# Side-chain preferences at a nanobody interface with a response regulatory domain

The starting design is a nanobody (VHH) of 112 residues that rests, mainly through CDR2 and CDR3, against a response regulatory domain-containing protein from Alphaproteobacteria. All structures and binding effects described here are predicted by computation and have not been measured in the laboratory.

Target sequence: MQIGVERSKAVDQRRVFVVDDDEITRAALQFMLHDKIETHELATPEEAFAGGVDGLKPHVALLGASFLKLKGPTLIGEFAAHFPDVRILIVCDKHDWPTAVEGIKAGAQGALLKPLTLEAVRKKVDTILRRCGAPPIVQRSVRK

Starting design: EVQLVESGGGLVQAGGSLRLSCVASGITLEDEMLAWYRQPPGNERDWVATILDDKTLYADSVKGRFTVSRDNAKNTLYLQMNSLEPEDTATYYCWDMEEMIWGQGTLVTVSS

Computed backbone of the complex, before any changes:
Amino acid sequence: MQIGVERSKAVDQRRVFVVDDDEITRAALQFMLHDKIETHELATPEEAFAGGVDGLKPHVALLGASFLKLKGPTLIGEFAAHFPDVRILIVCDKHDWPTAVEGIKAGAQGALLKPLTLEAVRKKVDTILRRCGAPPIVQRSVRK
Amino acid sequence: EVQLVESGGGLVQAGGSLRLSCVASGITLEDEMLAWYRQPPGNERDWVATILDDKTLYADSVKGRFTVSRDNAKNTLYLQMNSLEPEDTATYYCWDMEEMIWGQGTLVTVSS
Repeated sequence: MQIGVERSKAVDQRRVFVVDDDEITRAALQFMLHDKIETHELATPEEAFAGGVDGLKPHVALLGASFLKLKGPTLIGEFAAHFPDVRILIVCDKHDWPTAVEGIKAGAQGALLKPLTLEAVRKKVDTILRRCGAPPIVQRSVRK
Repeated sequence: EVQLVESGGGLVQAGGSLRLSCVASGITLEDEMLAWYRQPPGNERDWVATILDDKTLYADSVKGRFTVSRDNAKNTLYLQMNSLEPEDTATYYCWDMEEMIWGQGTLVTVSS
């Protein structure tokens, strides 16, 4: 240990999964985050569910909106079932923002709207890691 | 620091109208994806409406009765609620999608 209080050298011990079928978007997000937080690229949700990173669990999943359009909003529930503590951000073109709304209604915590910037992506991931509160749309208990 | 402050709630008779306001500080609302949510007593928080730029999207339960709008000069988001029903009783929250924040809410009570 060096002189003085050692700052967190591993800026964050938690993990981000970037799950997006767009290779360029996936690579950009990995590049923006890799030196700040352990970040893994996955091309499909199935790869993530199959323990595609040796059984590692994500704390944040950056999920491409194309998967919601293809599989529907039940995909969000599948992520929550496989990774009960995961926070989900929908990665979405600005023009397709209703898809992000559907994901958030289904339990995702927010969205990253393209075009992506280093500052915006890092700020959003940092924010979601600090916020352990309920998602903006979903609370479980139903009074009946 | 970004803050959202809702106001305009209160007690109203069924069939009445209210306009809710959400004033932002620390952020300019003009280019933000903004939403209204509501939490009925003892129930989950439900999405009500979203606005981005000049486009809006509404929950089916409020279409035709509620209108979301934004006044960029006042940095304020509005929710005009018409033809209110007892089922509209809830605490209403405004929400900034990009900053992932909301305020403390404003209570709307609709009596029959």

Residues are numbered sequentially along each chain, without an antibody numbering scheme. In CDR2, the binder's T50, L52, K55 and L57 gather around target W97, on a helix that also presents P98, V101 and K105. The binder's framework residue W47 leans on the same helix. In CDR3, M100 lies among target L89, Q109, K124 and I128, while the binder's M97, E98 and E99 make polar contacts with the basic pair formed by target K123 and K124.

Each candidate carries one or more swaps and is compared with its parent, the best design up to that point.

## CDR3 residue 100 and the contacts along the target helix

The first candidate combines T50L with M100D. In the parent, T50 rests on target W97 and V101, and M100 supplements its packing with a backbone hydrogen bond to target R131. The candidate underperforms in silico by a wide margin, and no reliable pose emerges. Placing a carboxylate beside target L89 and I128 is probably costly, since a charge must shed water to enter such a site, but the effect of T50L cannot be separated out.

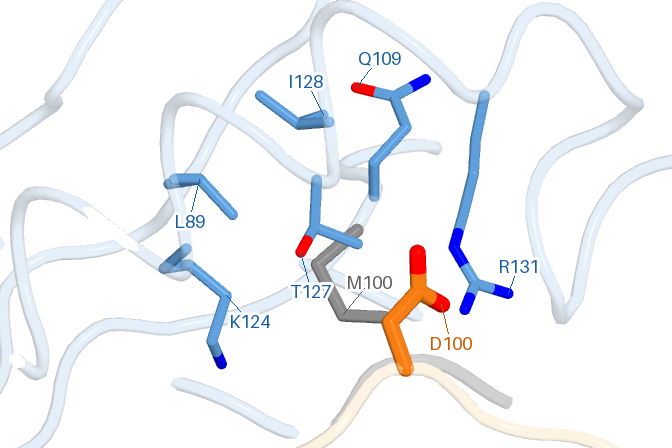
M100D near target L89, K124 and I128, with the variant laid onto the parent's pose, the old side chain in gray, the new one in orange and target residues in blue. Dashes in these pictures mark polar contacts in a single prediction; the text counts only contacts that most of the models share.

L57V and I101Y come next. Binder L57 lies across target W97, P98 and V101, whereas binder I101 only grazes target R131. In silico, the pair greatly underperforms the parent. The complex cannot be placed with confidence, so any explanation is tentative: valine may be too short to cover the helix, or tyrosine too bulky for its place in CDR3.

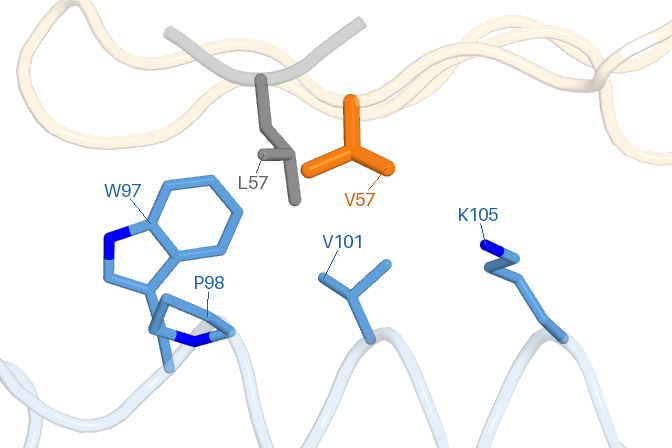
L57V beside target W97, P98, V101 and K105.

M100L alone exchanges the flexible methionine that meets target L89, Q109, K124 and I128 for a branched side chain of similar size. This candidate also underperforms heavily in silico. Leucine keeps L89 and I128 but gives up the other packing and the backbone hydrogen bond to target R131. Binder M97 loses its backbone hydrogen bond to target K124, although binder M33 gains contact with target L113. In this parent, the branch appears to disturb how the surrounding loop sits.

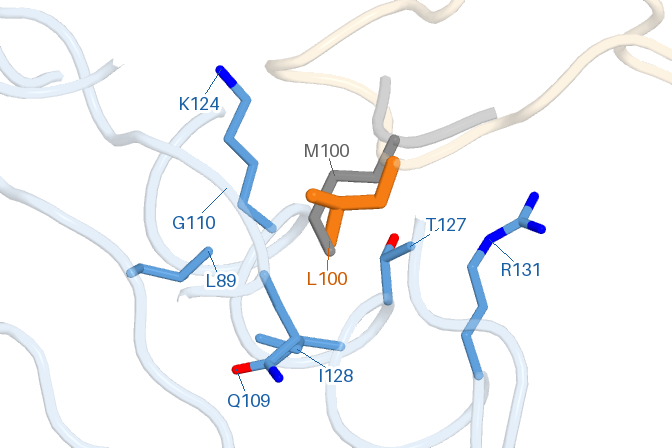
M100L among target L89, Q109, K124, I128 and R131.

## CDR1 and CDR3 residues 95 to 98

M33F and M97F turn a methionine in CDR1 and another in CDR3 into phenylalanines. Binder M33 brushes target W97, V101 and L113, and binder M97 has a backbone hydrogen bond to target K124. The result is severe underperformance in silico, with no dependable binding pose. Rigid rings may fit poorly where methionine can bend, though either swap could be responsible.

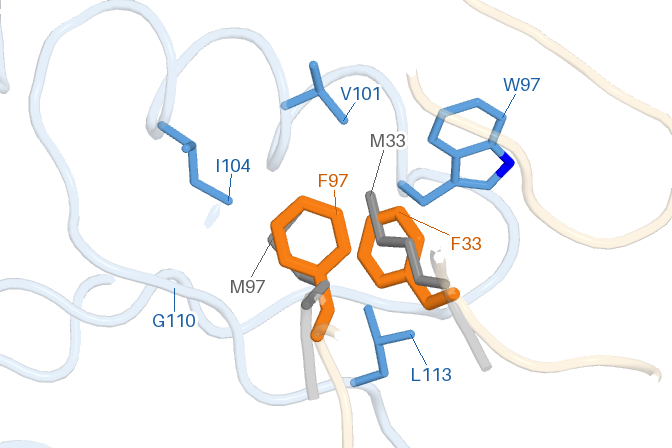
M97F and M33F with target W97, V101, I104, G110 and L113.

Another candidate pairs W95R with E98Y. Binder W95 sits at the edge of contact with target I104, Q109 and G110, while E98 holds target K124 through a salt bridge and a backbone hydrogen bond. The parent far outperforms this candidate in silico. Its pose is uncertain, but removing an acid and adding an arginine plausibly makes CDR3 a poorer partner for the target's lysines.

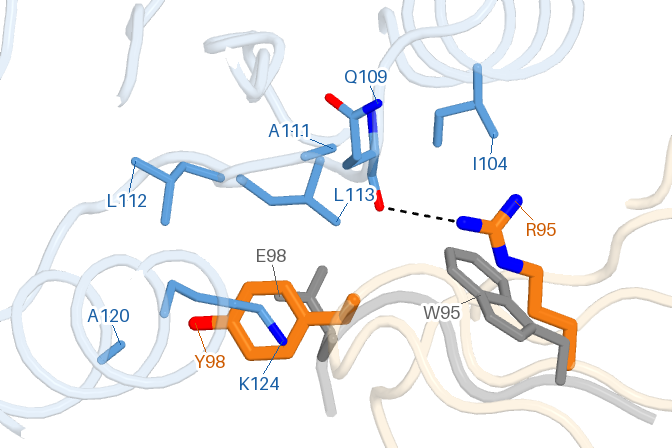
E98Y and W95R near target I104, Q109, A111 and K124.

## CDR2 around target W97

L52F is tried together with M97F. The parent's L52 packs against target K94 and W97, and its M97 shares a backbone hydrogen bond with target K124. The combination underperforms markedly in silico. Both old sets of contacts survive, F52 adds target L113 and F97 adds target I104, while binder M100 loses target Q109. These contacts do not readily explain so large a decline.

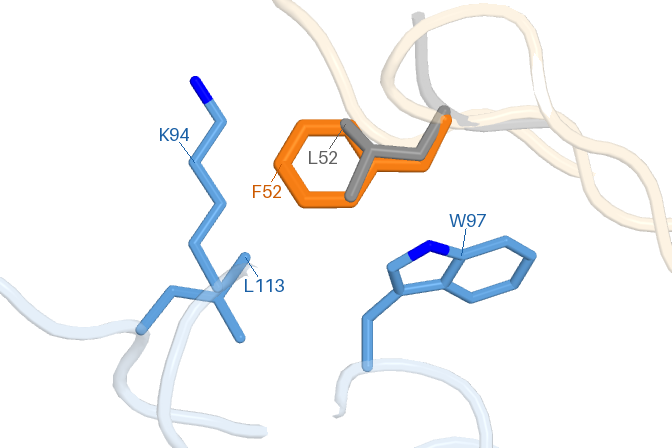
L52F beside target K94, W97 and L113.

L52H and E99N replace that same leucine, on target K94 and W97, and the glutamate that forms a salt bridge with target K123. This candidate underperforms the parent in silico. Histidine retains W97 but loses K94, and asparagine reaches K123 with a hydrogen bond in place of the salt bridge. Reduced packing, the missing charge or both may account for the result.

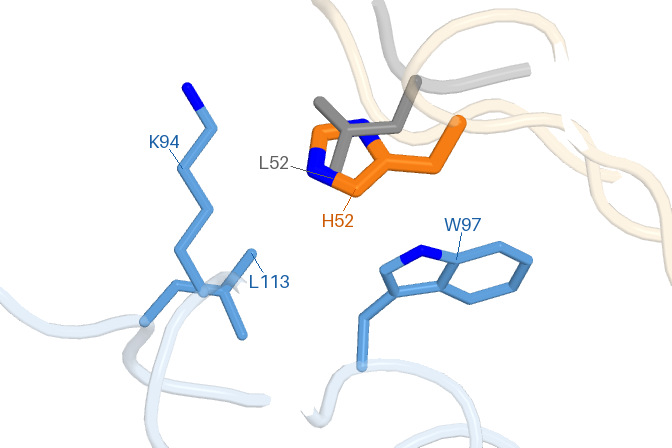
L52H with target K94, W97 and L113.

T50Y puts a large aromatic side chain where a small threonine touches target W97 and V101. It outperforms the parent in silico and is carried forward. Y50 meets the same target residues, while binder M97 gains contact with target G110 and binder W47 loses target V101. The ring probably covers the helix surface more fully than threonine, and because the swap is made alone, the gain can be assigned to it.

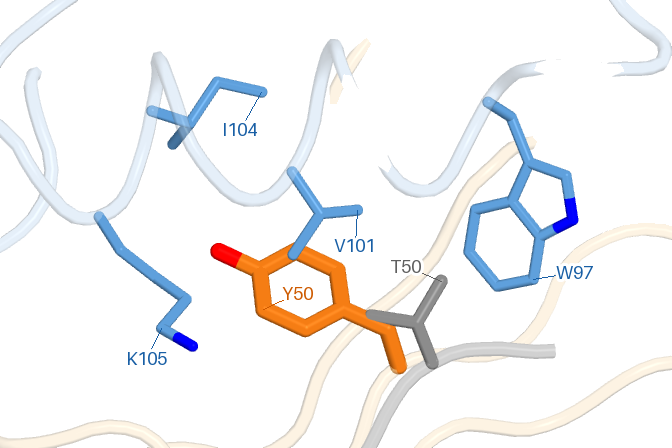
T50Y against target W97, V101, I104 and K105.

## Position 51 and the CDR3 contacts with the strand and basic patch

On the Y50 parent, I51V is combined with W95T. Binder I51 scarcely reaches target W97, and W95 now packs against target I104. In silico the candidate underperforms by a large margin. Neither new residue keeps a steady hold on the target, the pose shifts, and binder M97 loses the strand residues G110, A111 and L113 of the target. The bulky tryptophan may help support CDR3, although a contribution from I51V cannot be excluded.

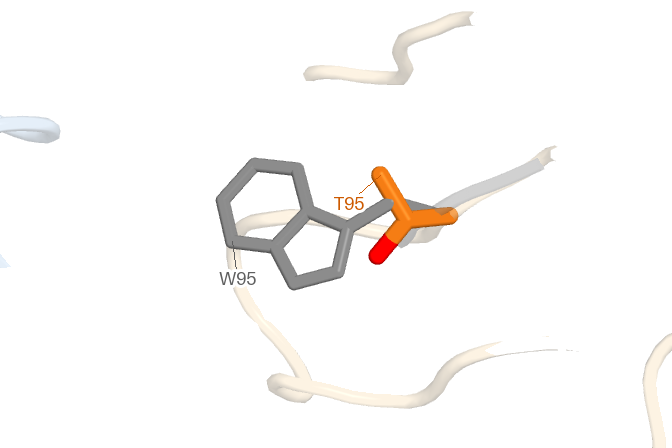
W95T, with the parent laid onto the candidate's pose and no target residue near enough to be drawn.

I51S and E98D alter the marginal contact with target W97 and shorten the acid paired with target K124. Together they outperform the parent in silico, and both are retained. S51 still only skims W97, D98 preserves the salt bridge and backbone hydrogen bond, and binder Y50 gains contact with target K105. A shorter acid may hold the lysine with less loss of flexibility, but the contacts change little and do not show which swap helps.

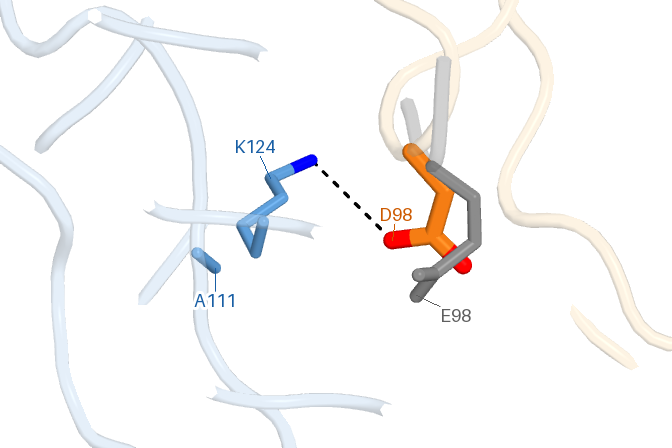
E98D with target A111 and K124.

M97N and I101M follow. In the current parent, M97 lies on target G110, A111 and L113 and has its backbone hydrogen bond to K124, while binder I101 rests on target R131. The candidate outperforms that parent in silico and takes its place. N97 packs against target A111, hydrogen-bonds to its backbone and keeps the bond to K124, whereas M101 hardly touches R131.

Nearby, binder D98 gains a salt bridge to target K123, binder E99 gains one to target R131, and binder W95 trades target I104 for G110. The binder's M33 and Y50 lose target V101 and K105, respectively. An amide suits the exposed backbone of a strand and may position the neighbouring acids more favorably, though M97N is not tested apart from I101M.

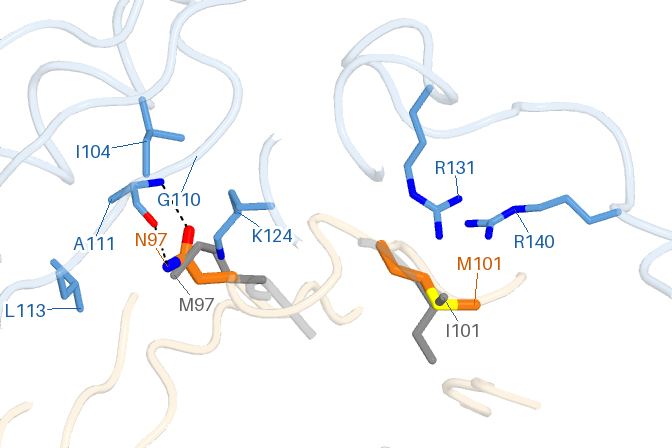
M97N and I101M with target G110, A111, L113, K124 and R131.

M100L is now made in this altered loop, where methionine contacts target L89, Q109, G110, K124, T127 and I128. The candidate performs on a par with the parent in silico, and methionine stays. Leucine keeps only the target's helical residues K124, T127 and I128. The same swap is very costly in the starting design, so the intervening swaps seem to make the interface less dependent on methionine, perhaps through the added polar contacts of CDR3.

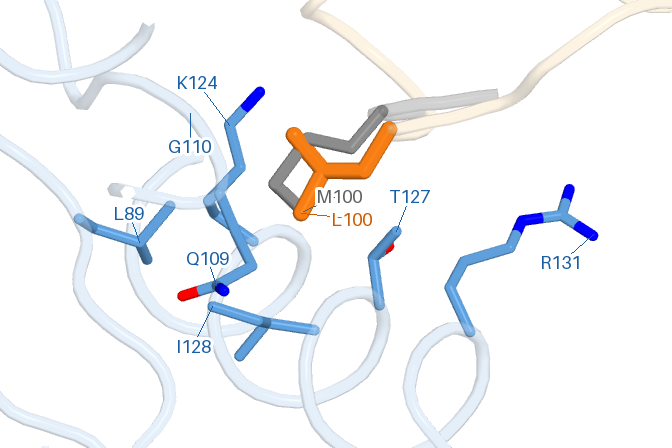
M100L surrounded by target L89, Q109, G110, K124, T127 and I128.

## The CDR2 face and the flanking charges

L52G removes the side chain lying on target K94 and W97, and the accompanying K55R changes another that lies on W97. This candidate strongly underperforms in silico and yields no trustworthy pose. Glycine would leave the target tryptophan less covered and could loosen CDR2, while the role of the arginine remains unresolved.

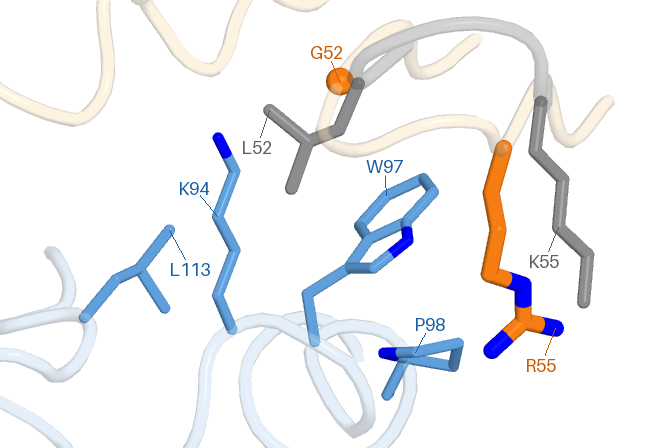
K55R and L52G near target K94, W97, P98 and L113, with the variant laid onto the parent's pose.

Y50L substitutes an aliphatic side chain for the ring on target W97 and V101. The parent outperforms it in silico by a wide margin. Leucine touches V101 but loses W97, the pose moves, and binder M100 parts from target Q109. Hydrophobic character alone thus appears insufficient here. Threonine and tyrosine both reach the target tryptophan, which suggests that the shape of the side chain matters.

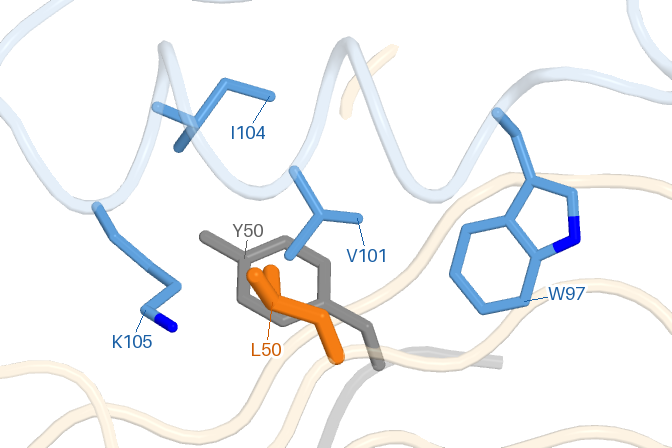
Y50L beside target W97, V101, I104 and K105.

L52T is paired with E99D. The leucine packs against target K94 and W97, and the glutamate forms salt bridges with target K123 and R131, along with a backbone hydrogen bond to R131. The candidate underperforms in silico. In a shifted pose, T52 packs against and hydrogen-bonds to W97 but loses K94, whose salt bridge passes from binder D53 to binder D31. D99 keeps only K123. Each shorter side chain may lack the reach to span its former partners, though their effects are not separated.

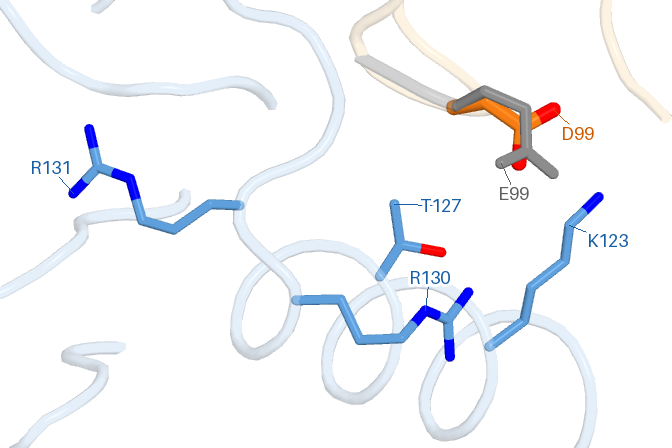
E99D with target K123, T127, R130 and R131.

## The interface as a whole

The best design carries T50Y, I51S, M97N, E98D and I101M. It far outperforms the starting design in silico, and its interface is predicted with confidence.

Final design: EVQLVESGGGLVQAGGSLRLSCVASGITLEDEMLAWYRQPPGNERDWVAYSLDDKTLYADSVKGRFTVSRDNAKNTLYLQMNSLEPEDTATYYCWDNDEMMWGQGTLVTVSS

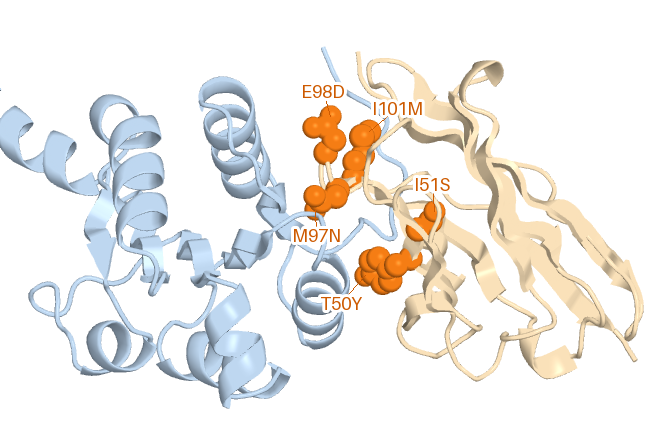
The whole final complex, with the target in pale blue, the binder in pale orange and the side chains that differ from the start as orange spheres.

The predictions favor a binder that surrounds target W97 and V101 with aromatic and aliphatic surface. Tyrosine at binder position 50 has the most direct support, from swaps made alone. Binder L52, K55 and L57 complete this face, with M33 and W47 alongside and D53 paired with target K94. Every candidate that changes binder position 33, 52, 55, 57 or 95 underperforms in silico, although each also carries another swap.

In CDR3, the favored arrangement has tryptophan at 95 beside the target strand, asparagine at 97 bonded to the backbone of target A111, and acids facing target K123, K124 and R131. Aspartate serves at binder position 98, while the longer glutamate at 99 reaches both K123 and R131. Methionine at 100 packs broadly around target L89 and I128, and leucine matches it only in the later design. The predictions argue against leucine at 50 and, less directly, against phenylalanine at 97, a charge at 100, loss of the CDR3 acids, and trimming W95 or the leucines that cover target W97.